The target is a translation initiation factor from Planctomycetales, possibly a single domain of it.

Target sequence: MRLFEGTEFDRPPHCEVCGELEEECICPPPEKVWLAPEKQTARIAVEKRKKGKQVTVVRGLSPDESDLPALLTQLKSQCGAGGTLKEDEIEIQGDQADRVRDVLCEIGYCIK

Starting antibody Fv, with each chain numbered sequentially: VH: QVQLVQSGAEVKKPGSSVKVSCKVSGGYIGISSANWVRQAPGQGLEWMGRINTTRGTTNYAQKFQGRVTITADESTSTAYMELSSLRSEDTAVYYCARLDFFGSGFIWGQGTMVTVSS VL: DIQMTQSPSSLSASVGDRVTITCQASQDISKFLNWYQHKPGKAPNLLISDATNLETGVPSRFSGSGSGTHFTFTISSLQPEDIATYYCQHTLLIGGTTFGQGTKLEIK

Computed backbone of the complex, before any changes:
């Protein structure tokens, strides 16, 4: 008996959701499950940079628990200011501490 | 998928009170913020008030000041709206809503019909 | 609180017509304005977020524009199922959230 003559039964991995070969799968990535903001604590500080410029820094949030790029976008919009995400810390141009705090509180974060 | 699930319809007599619940279900958000909005028949949407437990604040629309109380129980992820001294014009569908920042913005409960009649 | 003023308060139009509703805010709210469709007995249905972003599953005949204090909502070709009341809502998180008084849309 020659059950597996040839390699057709040596199967490459399949997608667990659609059943297609992983190489041919077009399923969207699994949706990320975020941690409730109410269970997280952010820290806010105003810091000086070169030429007397100030930035407002948000620390204490993890990219595994919060969508930091989305949060950056919202903070930039709500503050009307530029900003960047560096090493899992959000920087917003200027002294924006009060507005940043209010936005984070409205989303549900605890503030320290 | 995050949902706001409200308590069932109620029939109330004038002068009594109603307390409607709103529970966050299936979500990555809690109930630190909740808004209450109603619509009476033939009328527009009317914001009643909100709670933010992280800020420790409540805000009520002037029309409802003194008659509405909004609370939240974070341990059960449930917000409550109590409206006292009910009148026939308080007959409406009552909605809770809150910001789902990492989702599509505001999300709404299914609504709770409150009928005030003799 | 920020006042939202919608215009017109009611509107009657024919199938296929272009419909325009405006909303004015008492203060600059940047792009933080939503448009809702509301039919009796249902939760409000979000159509447009952040003034211009069409929500998933919403027909392309719906659109929004504007920023600051003046915003416009448009239905390019009115359909019978578009009978509803339409609301703007500012979503500037710090300024609270309120609705315009609504625009009742009817088909002639």
């Amino acid at each position: 008996m020659r059950l597996f003559e040839g390699t057709e039964f040596d199967r490459p991995p399949h997608c667990e959701v659609c059943g297609e070969l992983e190489e041919e799968c077009i399923c969207p990535p699994p949706e990320k499950v975020w941690l409730a903001p109410e269970k997280q604590t952010a820290r806010i500080a105003v810091e000086k940079r070169k030429k007397g410029k100030q930035v407002t820094v948000v620390r204490g949030l993890s990219p595994d628990e919060s969508d930091l790029p989305a949060l950056l976008t919202q903070l930039k919009s709500q503050c009307g200011a530029g900003g960047t995400l560096k090493e899992d810390e959000i920087e917003i141009q200027g002294d924006q501490a009060d507005r940043v705090r209010d936005v984070l509180c409205e989303i549900g974060y605890c503030i320290k | 998928q995050v949902q706001l699930v409200q308590s069932g319809a109620e029939v109330k007599k004038p002068g009594s009170s109603v307390k409607v619940s709103c529970k966050v279900s299936g979500g990555y958000i809690g109930i630190s913020s909740a808004n209450w909005v109603r619509q009476a028949p033939g009328q527009g949407l009317e914001w009643m008030g909100r709670i933010n437990t992280t800020r420790g604040t409540t805000n009520y629309a002037q029309k409802f000041q003194g008659r509405v109380t909004i609370t939240a129980d974070e341990s059960t992820s449930t917000a409550y709206m109590e409206l006292s001294s009910l009148r026939s014009e308080d007959t409406a569908v009552y909605y809770c809503a809150r910001l789902d920042f990492f989702g599509s913005g505001f999300i709404w409960g299914q609504g709770t019909m409150v009928t005030v009649s003799s | 609180d920020i006042q939202m003023t919608q215009s017109p308060s009611s509107l009657s139009a024919s199938v296929g017509d272009r419909v325009t509703i405006t909303c004015q805010a008492s203060q600059d709210i940047s792009k933080f304005l939503n448009w809702y469709q509301h039919k009796p007995g249902k939760a409000p249905n979000l159509l447009i977020s952040d003034a211009t972003n069409l929500e998933t599953g919403v027909p392309s005949r719906f659109s929004g524009s504007g920023s600051g204090t003046h915003f416009t909502f448009t239905i390019s070709s009115l359909q019978p199922e578009d009978i509803a009341t339409y609301y703007c809502q500012h979503t500037l998180l710090i300024g609270g959230t309120t609705f315009g008084q609504g625009t009742k849309l009817e088909i002639k």

Binding was never measured, and every structure and outcome here comes from computational prediction.

What happens with three heavy-chain mutations, Y to I at position 28, R to N at 50 and F to S at 101? Y28 lies against target W34, R50 forms a salt bridge with target E106, and F101, in CDR-H3, nestles among target A70, L71, Q74 and I107. The variant underperforms the starting design in silico and has no reliable pose. Losing both a charge pair and hydrophobic bulk may explain this.

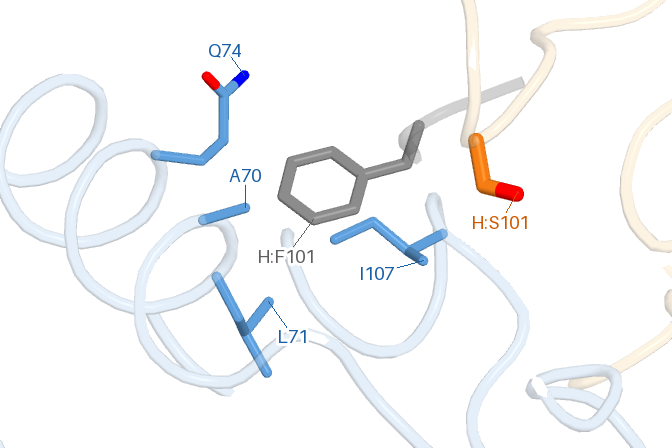
Heavy-chain F to S at 101, overlaid on the earlier pose by target A70, L71, Q74 and I107, with the old side chain gray, the new orange and the target blue. Each close-up shows one of several predicted models, with close polar atoms joined by dashes; the text counts only contacts that most of the models share.

How do heavy-chain G to R at 30, L to I at 99 and F to M at 101 fare? G30 hydrogen-bonds through its backbone to target E38, while L99 and F101 both touch target I107. The combination is computed to be unfavorable, and its placement is uncertain. CDR-H3 stays hydrophobic, so shape may matter too.

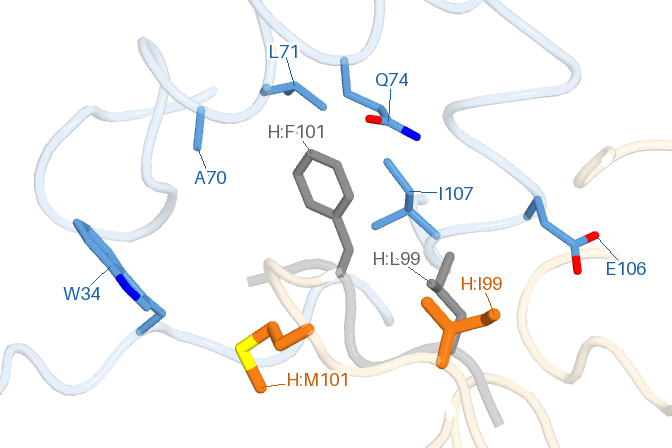
Heavy-chain F to M at 101 and L to I at 99, overlaid on the earlier pose near target L71, Q74 and I107.

What of heavy-chain Y to K at 28 and F to W at 101, with light-chain I to V at 94? The two rings touch the target's W34 and its A70 patch respectively, and I94 meets target R99, D102 and V103. These mutations are predicted to diminish binding, and no convincing pose emerges. Tryptophan may be too bulky, though its effect is not isolated.

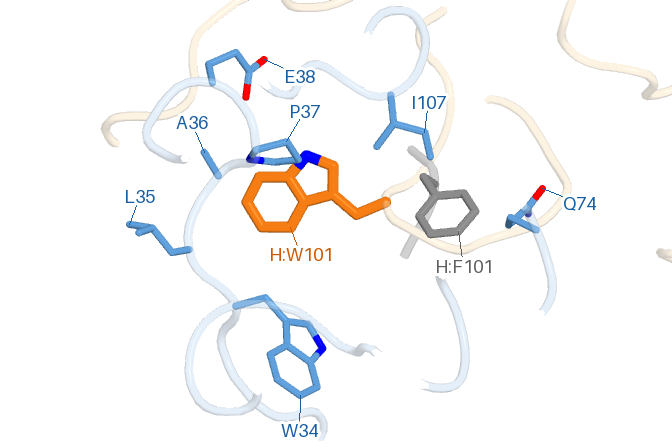
Heavy-chain F to W at 101, with target W34, E38, Q74 and I107.

What follows from heavy-chain Y to S at 28, S to N at 32 and F to L at 101? Besides the two rings, this replaces a serine hydrogen-bonded to target E38. The set is predicted to be harmful, leaving the starting design as the running best. Without a dependable pose, the cause stays unclear.

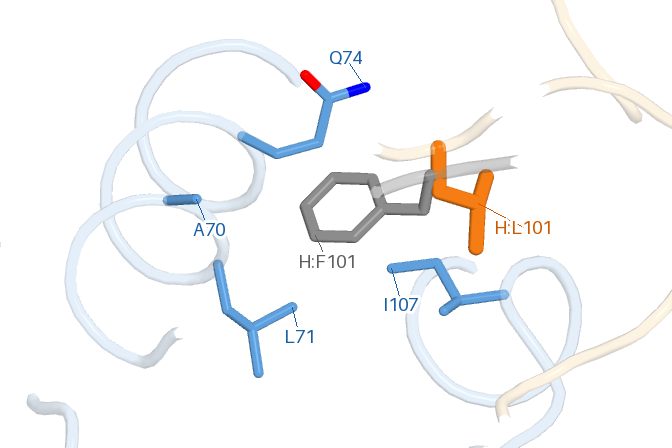
Heavy-chain F to L at 101, overlaid on the earlier pose by target A70, L71, Q74 and I107.

How does heavy-chain T to M at 54 do alongside light-chain F to L at 32 and L to I at 93? T54, in CDR-H2, touches target C105 and hydrogen-bonds to the G108 backbone. F32 rests on target S77 and Q78, and L93, in CDR-L3, on E106. This variant outperforms in silico and becomes the running best.

M54 spans target C105 and C110, and L32 keeps the ring's partners. I93 adds target V103 and Q78, with a backbone hydrogen bond to the latter. Broader nonpolar contact plausibly outweighs heavy-chain Y28 losing target W34 and A36, but the credit is shared.

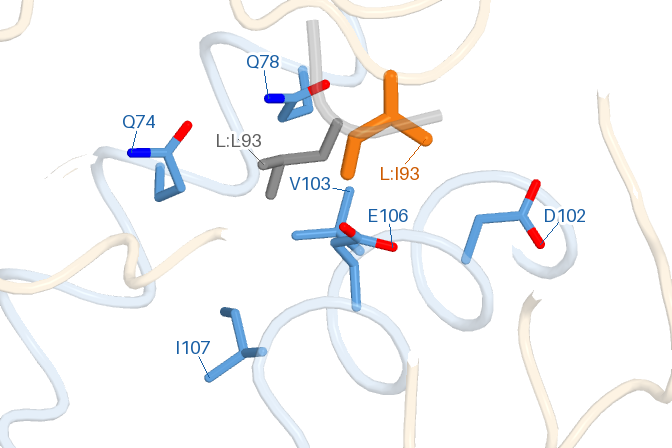
Light-chain L to I at 93, with target Q78, V103 and E106.

What does heavy-chain R to F at 55 do alone? R55 forms salt bridges with target D98 and D102, despite the nearby positive R101. The swap is predicted to diminish binding. F55 touches only target C105, suggesting that this acidic stretch of helix prefers a positive partner.

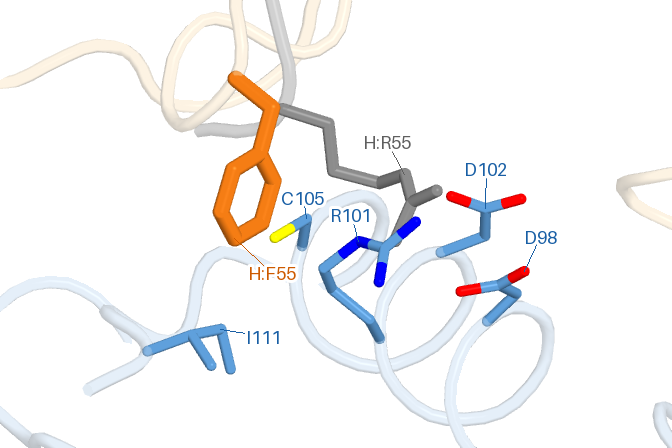
Heavy-chain R to F at 55, with target D98, R101, D102 and C105.

What about heavy-chain S to Y at 32 and R to N at 50, plus light-chain I to R at 93? S32 now sits against target G108, R50 only grazes target E106, and I93 touches target Q78, V103 and E106. The result is computed to be strongly unfavorable, with no trustworthy pose. A large ring and a long charged side chain may crowd these sites.

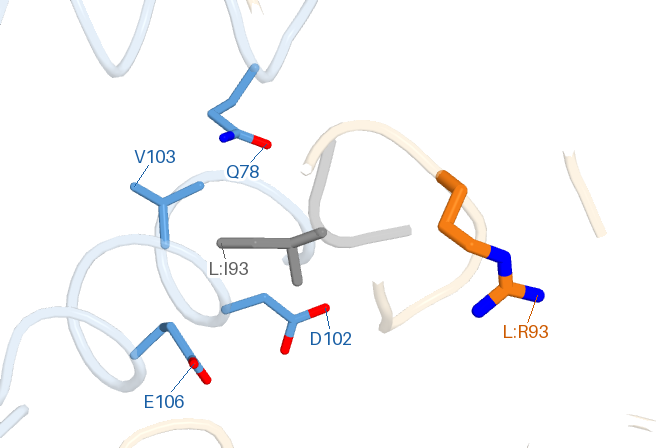
Light-chain I to R at 93, overlaid on the earlier pose by target Q78, V103 and E106.

How do heavy-chain F to M at 101 and F to N at 102 combine with light-chain L to F at 32? The CDR-H3 rings together cover target A70, L71, Q74, E106 and I107, while L32 meets target S77 and Q78. The variant underperforms badly in silico and cannot be placed with confidence. Removing both rings probably uncovers the hydrophobic patch between the target's helices.

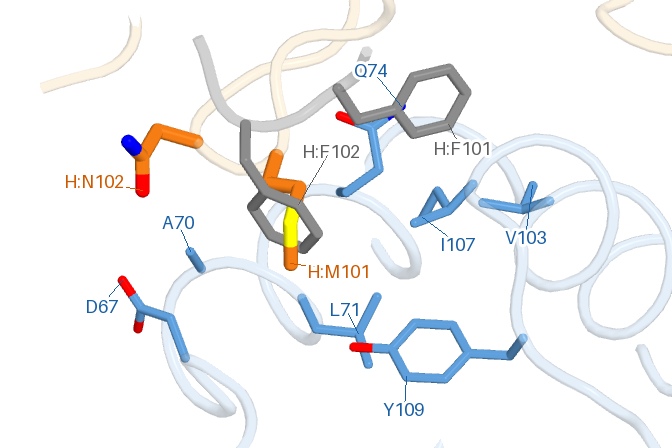
Heavy-chain F to M at 101 and F to N at 102, with target A70, L71, Q74 and I107.

What is the effect of light-chain I to F at 94? At this stage the CDR-L3 isoleucine touches only target R99. The mutation is predicted to boost binding and joins the running best. F94 reaches target Q78, R99, D102 and V103, so the broad ring seems to bridge two helices. Heavy-chain F101 also gains a backbone hydrogen bond to target Q74.

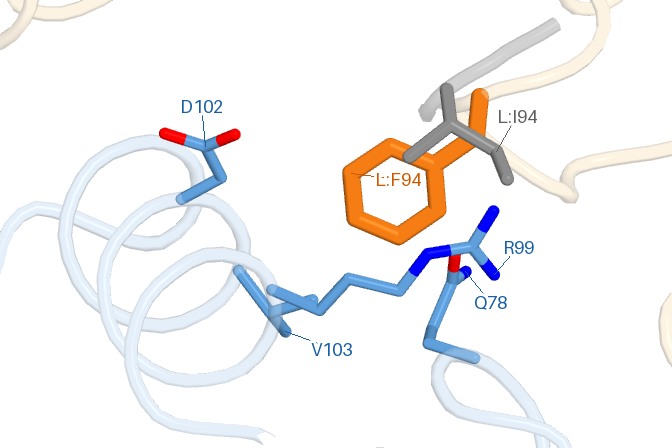
Light-chain I to F at 94, with target Q78, R99, D102 and V103.

What comes of heavy-chain F to S at 101 with light-chain I to N at 93 and F to Y at 94? F101 touches target Q74, E106 and I107, and the light-chain pair share target Q78 and V103. This is predicted to be very harmful, and no credible pose remains. All three mutations add polarity where nonpolar packing appears useful.

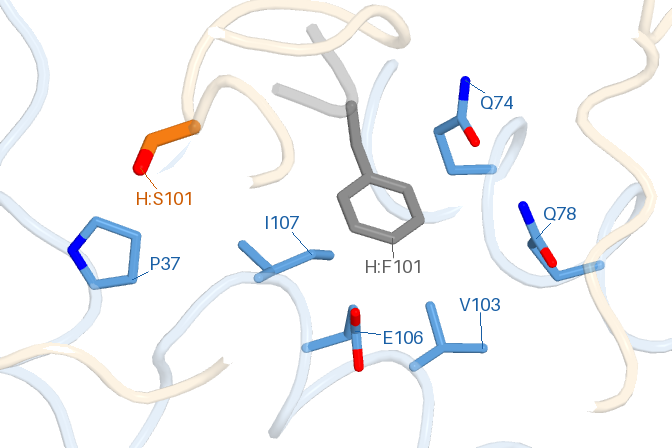
Heavy-chain F to S at 101, overlaid on the earlier pose by target Q74, E106 and I107.

Where do heavy-chain G to R at 30 and R to K at 50, with light-chain K to I at 31, lead? G30 brushes target E38, R50 pairs with target E106, and K31 has no consistent partner. The trio is computed to be favorable and is carried forward. K50 keeps the salt bridge and also lies against E106. R30 skims target E38 and C110, and I31 skims target T73 and S77. Such modest changes do not clearly explain the gain.

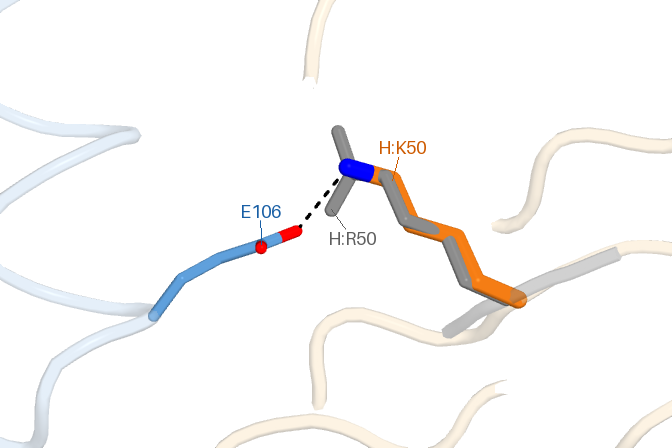
Heavy-chain R to K at 50, with target E106.

How does light-chain T to G at 91 fare? T91 hydrogen-bonds to target Q78 through its backbone. The variant underperforms in silico. Glycine keeps that bond, but heavy-chain F101 loses target Q74 and V103, so the cost may be indirect.

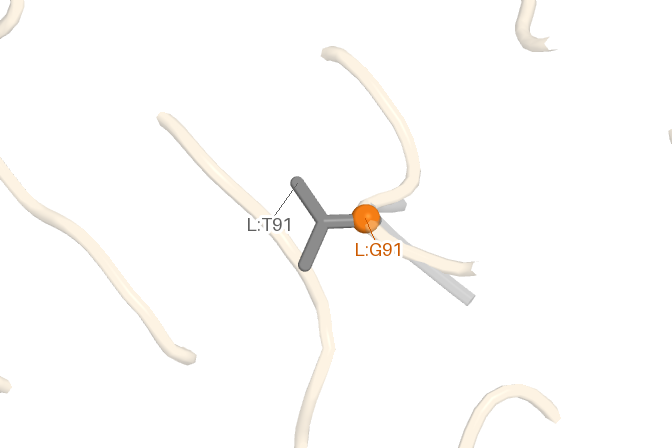
Light-chain T to G at 91, with no target residue near enough to draw.

What happens with light-chain L to F at 32, D to S at 50 and F to V at 94? L32 touches target S77 and Q78, D50 in CDR-L2 hydrogen-bonds to target Q74, and F94 bridges the helices. Together these are predicted to diminish binding sharply. The pose shifts: F32 keeps only S77, S50 has no steady partner, and V94 loses target Q78 and R99. The light chain's hold on the Q74 to Q78 helix appears to loosen.

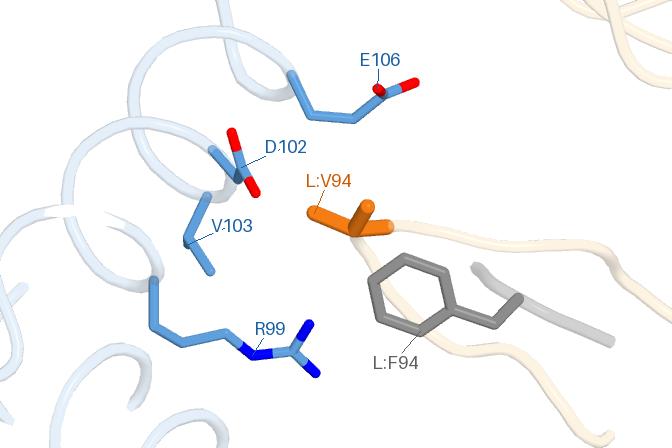
Light-chain F to V at 94, with the old binder overlaid on the new pose by target R99, D102 and V103.

What does heavy-chain R to N at 98 change? This CDR-H3 arginine forms a salt bridge with target E38 and a hydrogen bond to the target's I107 backbone. Replacing it is predicted to be harmful. N98 makes no lasting contact, probably because it lacks the reach and charge, and heavy-chain F101 loses contacts too.

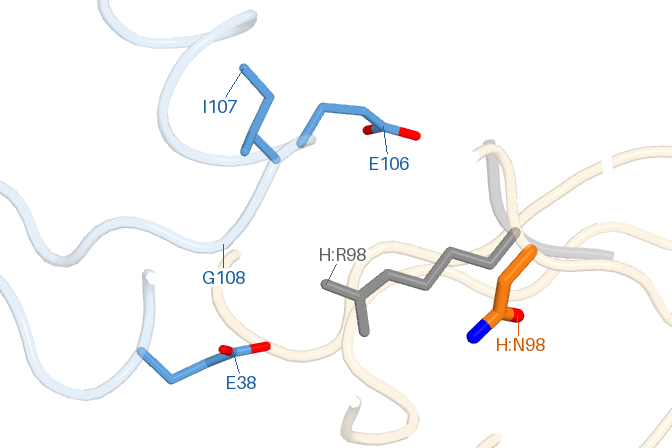
Heavy-chain R to N at 98, with target E38 and I107.

What about heavy-chain S to Q at 32 and F to G at 101, with light-chain L to F at 32? S32 grazes target E38 and G108, among others, F101 touches target Q74, Q78, V103, E106 and I107, and L32 meets target S77 and Q78. The variant is computed to be highly unfavorable, with an unresolved pose. The gap left by glycine is a likely contributor.

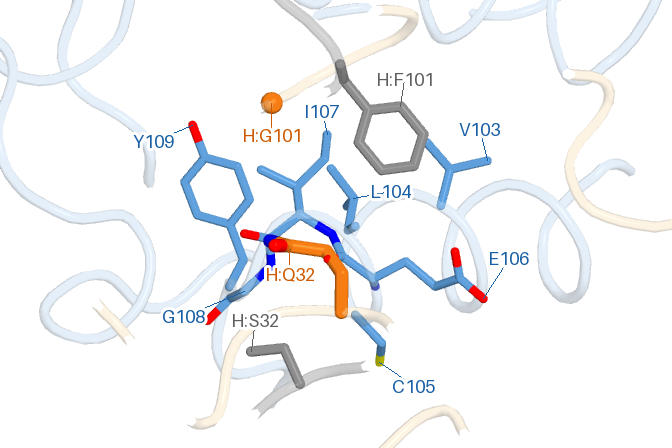
Heavy-chain F to G at 101 and S to Q at 32, overlaid on the earlier pose near target V103, E106, I107 and G108.

How does light-chain I to Y at 93 do? I93 fits against target Q78, V103 and E106. Tyrosine is predicted to diminish binding greatly. It keeps Q78 and E106 but loses V103, as does heavy-chain F101, suggesting that this site suits a compact aliphatic side chain.

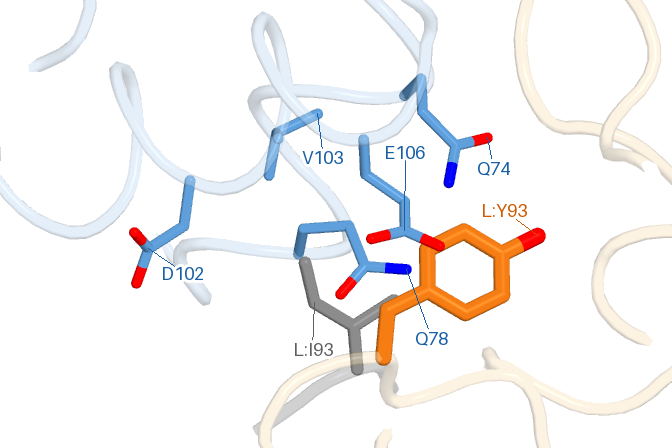
Light-chain I to Y at 93, with target Q78, V103 and E106.

What results from heavy-chain K to R at 50 and F to P at 102, with light-chain T to G at 91? K50 pairs with target E106, F102 covers target A70, L71, Q74 and I107, and T91 bonds to target Q78. The combination outperforms the running best in silico and is kept.

R50 and P102 make only glancing contact, and G91 retains its backbone bond. Heavy-chain F101 now occupies the patch that F102 covered, and heavy-chain L99 gains target E106 and I107. This repacking may explain the result. Since G91 was unfavorable alone, its effect seems to depend on context.

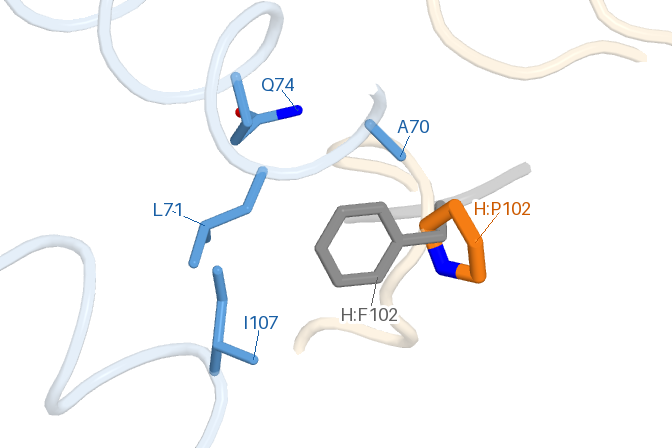
Heavy-chain F to P at 102, with target A70, L71, Q74 and I107.

That variant is the overall best, far outperforming the start in silico with a confidently modelled interface: VH: QVQLVQSGAEVKKPGSSVKVSCKVSGGYIRISSANWVRQAPGQGLEWMGRINTMRGTTNYAQKFQGRVTITADESTSTAYMELSSLRSEDTAVYYCARLDFPGSGFIWGQGTMVTVSS VL: DIQMTQSPSSLSASVGDRVTITCQASQDISILLNWYQHKPGKAPNLLISDATNLETGVPSRFSGSGSGTHFTFTISSLQPEDIATYYCQHGLIFGGTTFGQGTKLEIK

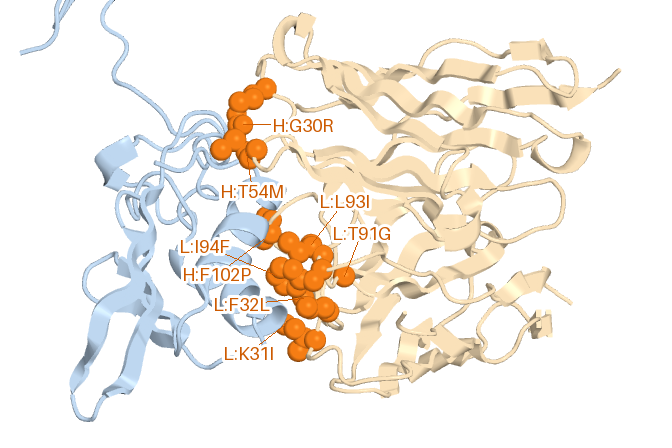
The final complex, with the target pale blue, the binder pale orange and side chains that differ from the start as orange spheres.

For this target, the predictions favor phenylalanine at heavy-chain 101, against target A70, L71, Q74 and I107. Every variant replacing it underperformed, although none changed it alone. Single mutations give firmer support to isoleucine at light-chain 93 near target V103, phenylalanine at light-chain 94 across both helices, and arginines at heavy-chain 55 and 98, facing target D102 and E38.

With less direct evidence, they favor methionine at heavy-chain 54 over target C105 and C110, leucine at light-chain 32 against target S77 and Q78, and aspartate at light-chain 50 for target Q74. Heavy-chain 50 accepts arginine or lysine, and heavy-chain 102 can be proline when F101 fills the patch. The predictions argue against neutralizing the arginines at heavy-chain 55 and 98, putting bulky or polar residues at light-chain 93, or leaving the hydrophobic patch around target I107 uncovered.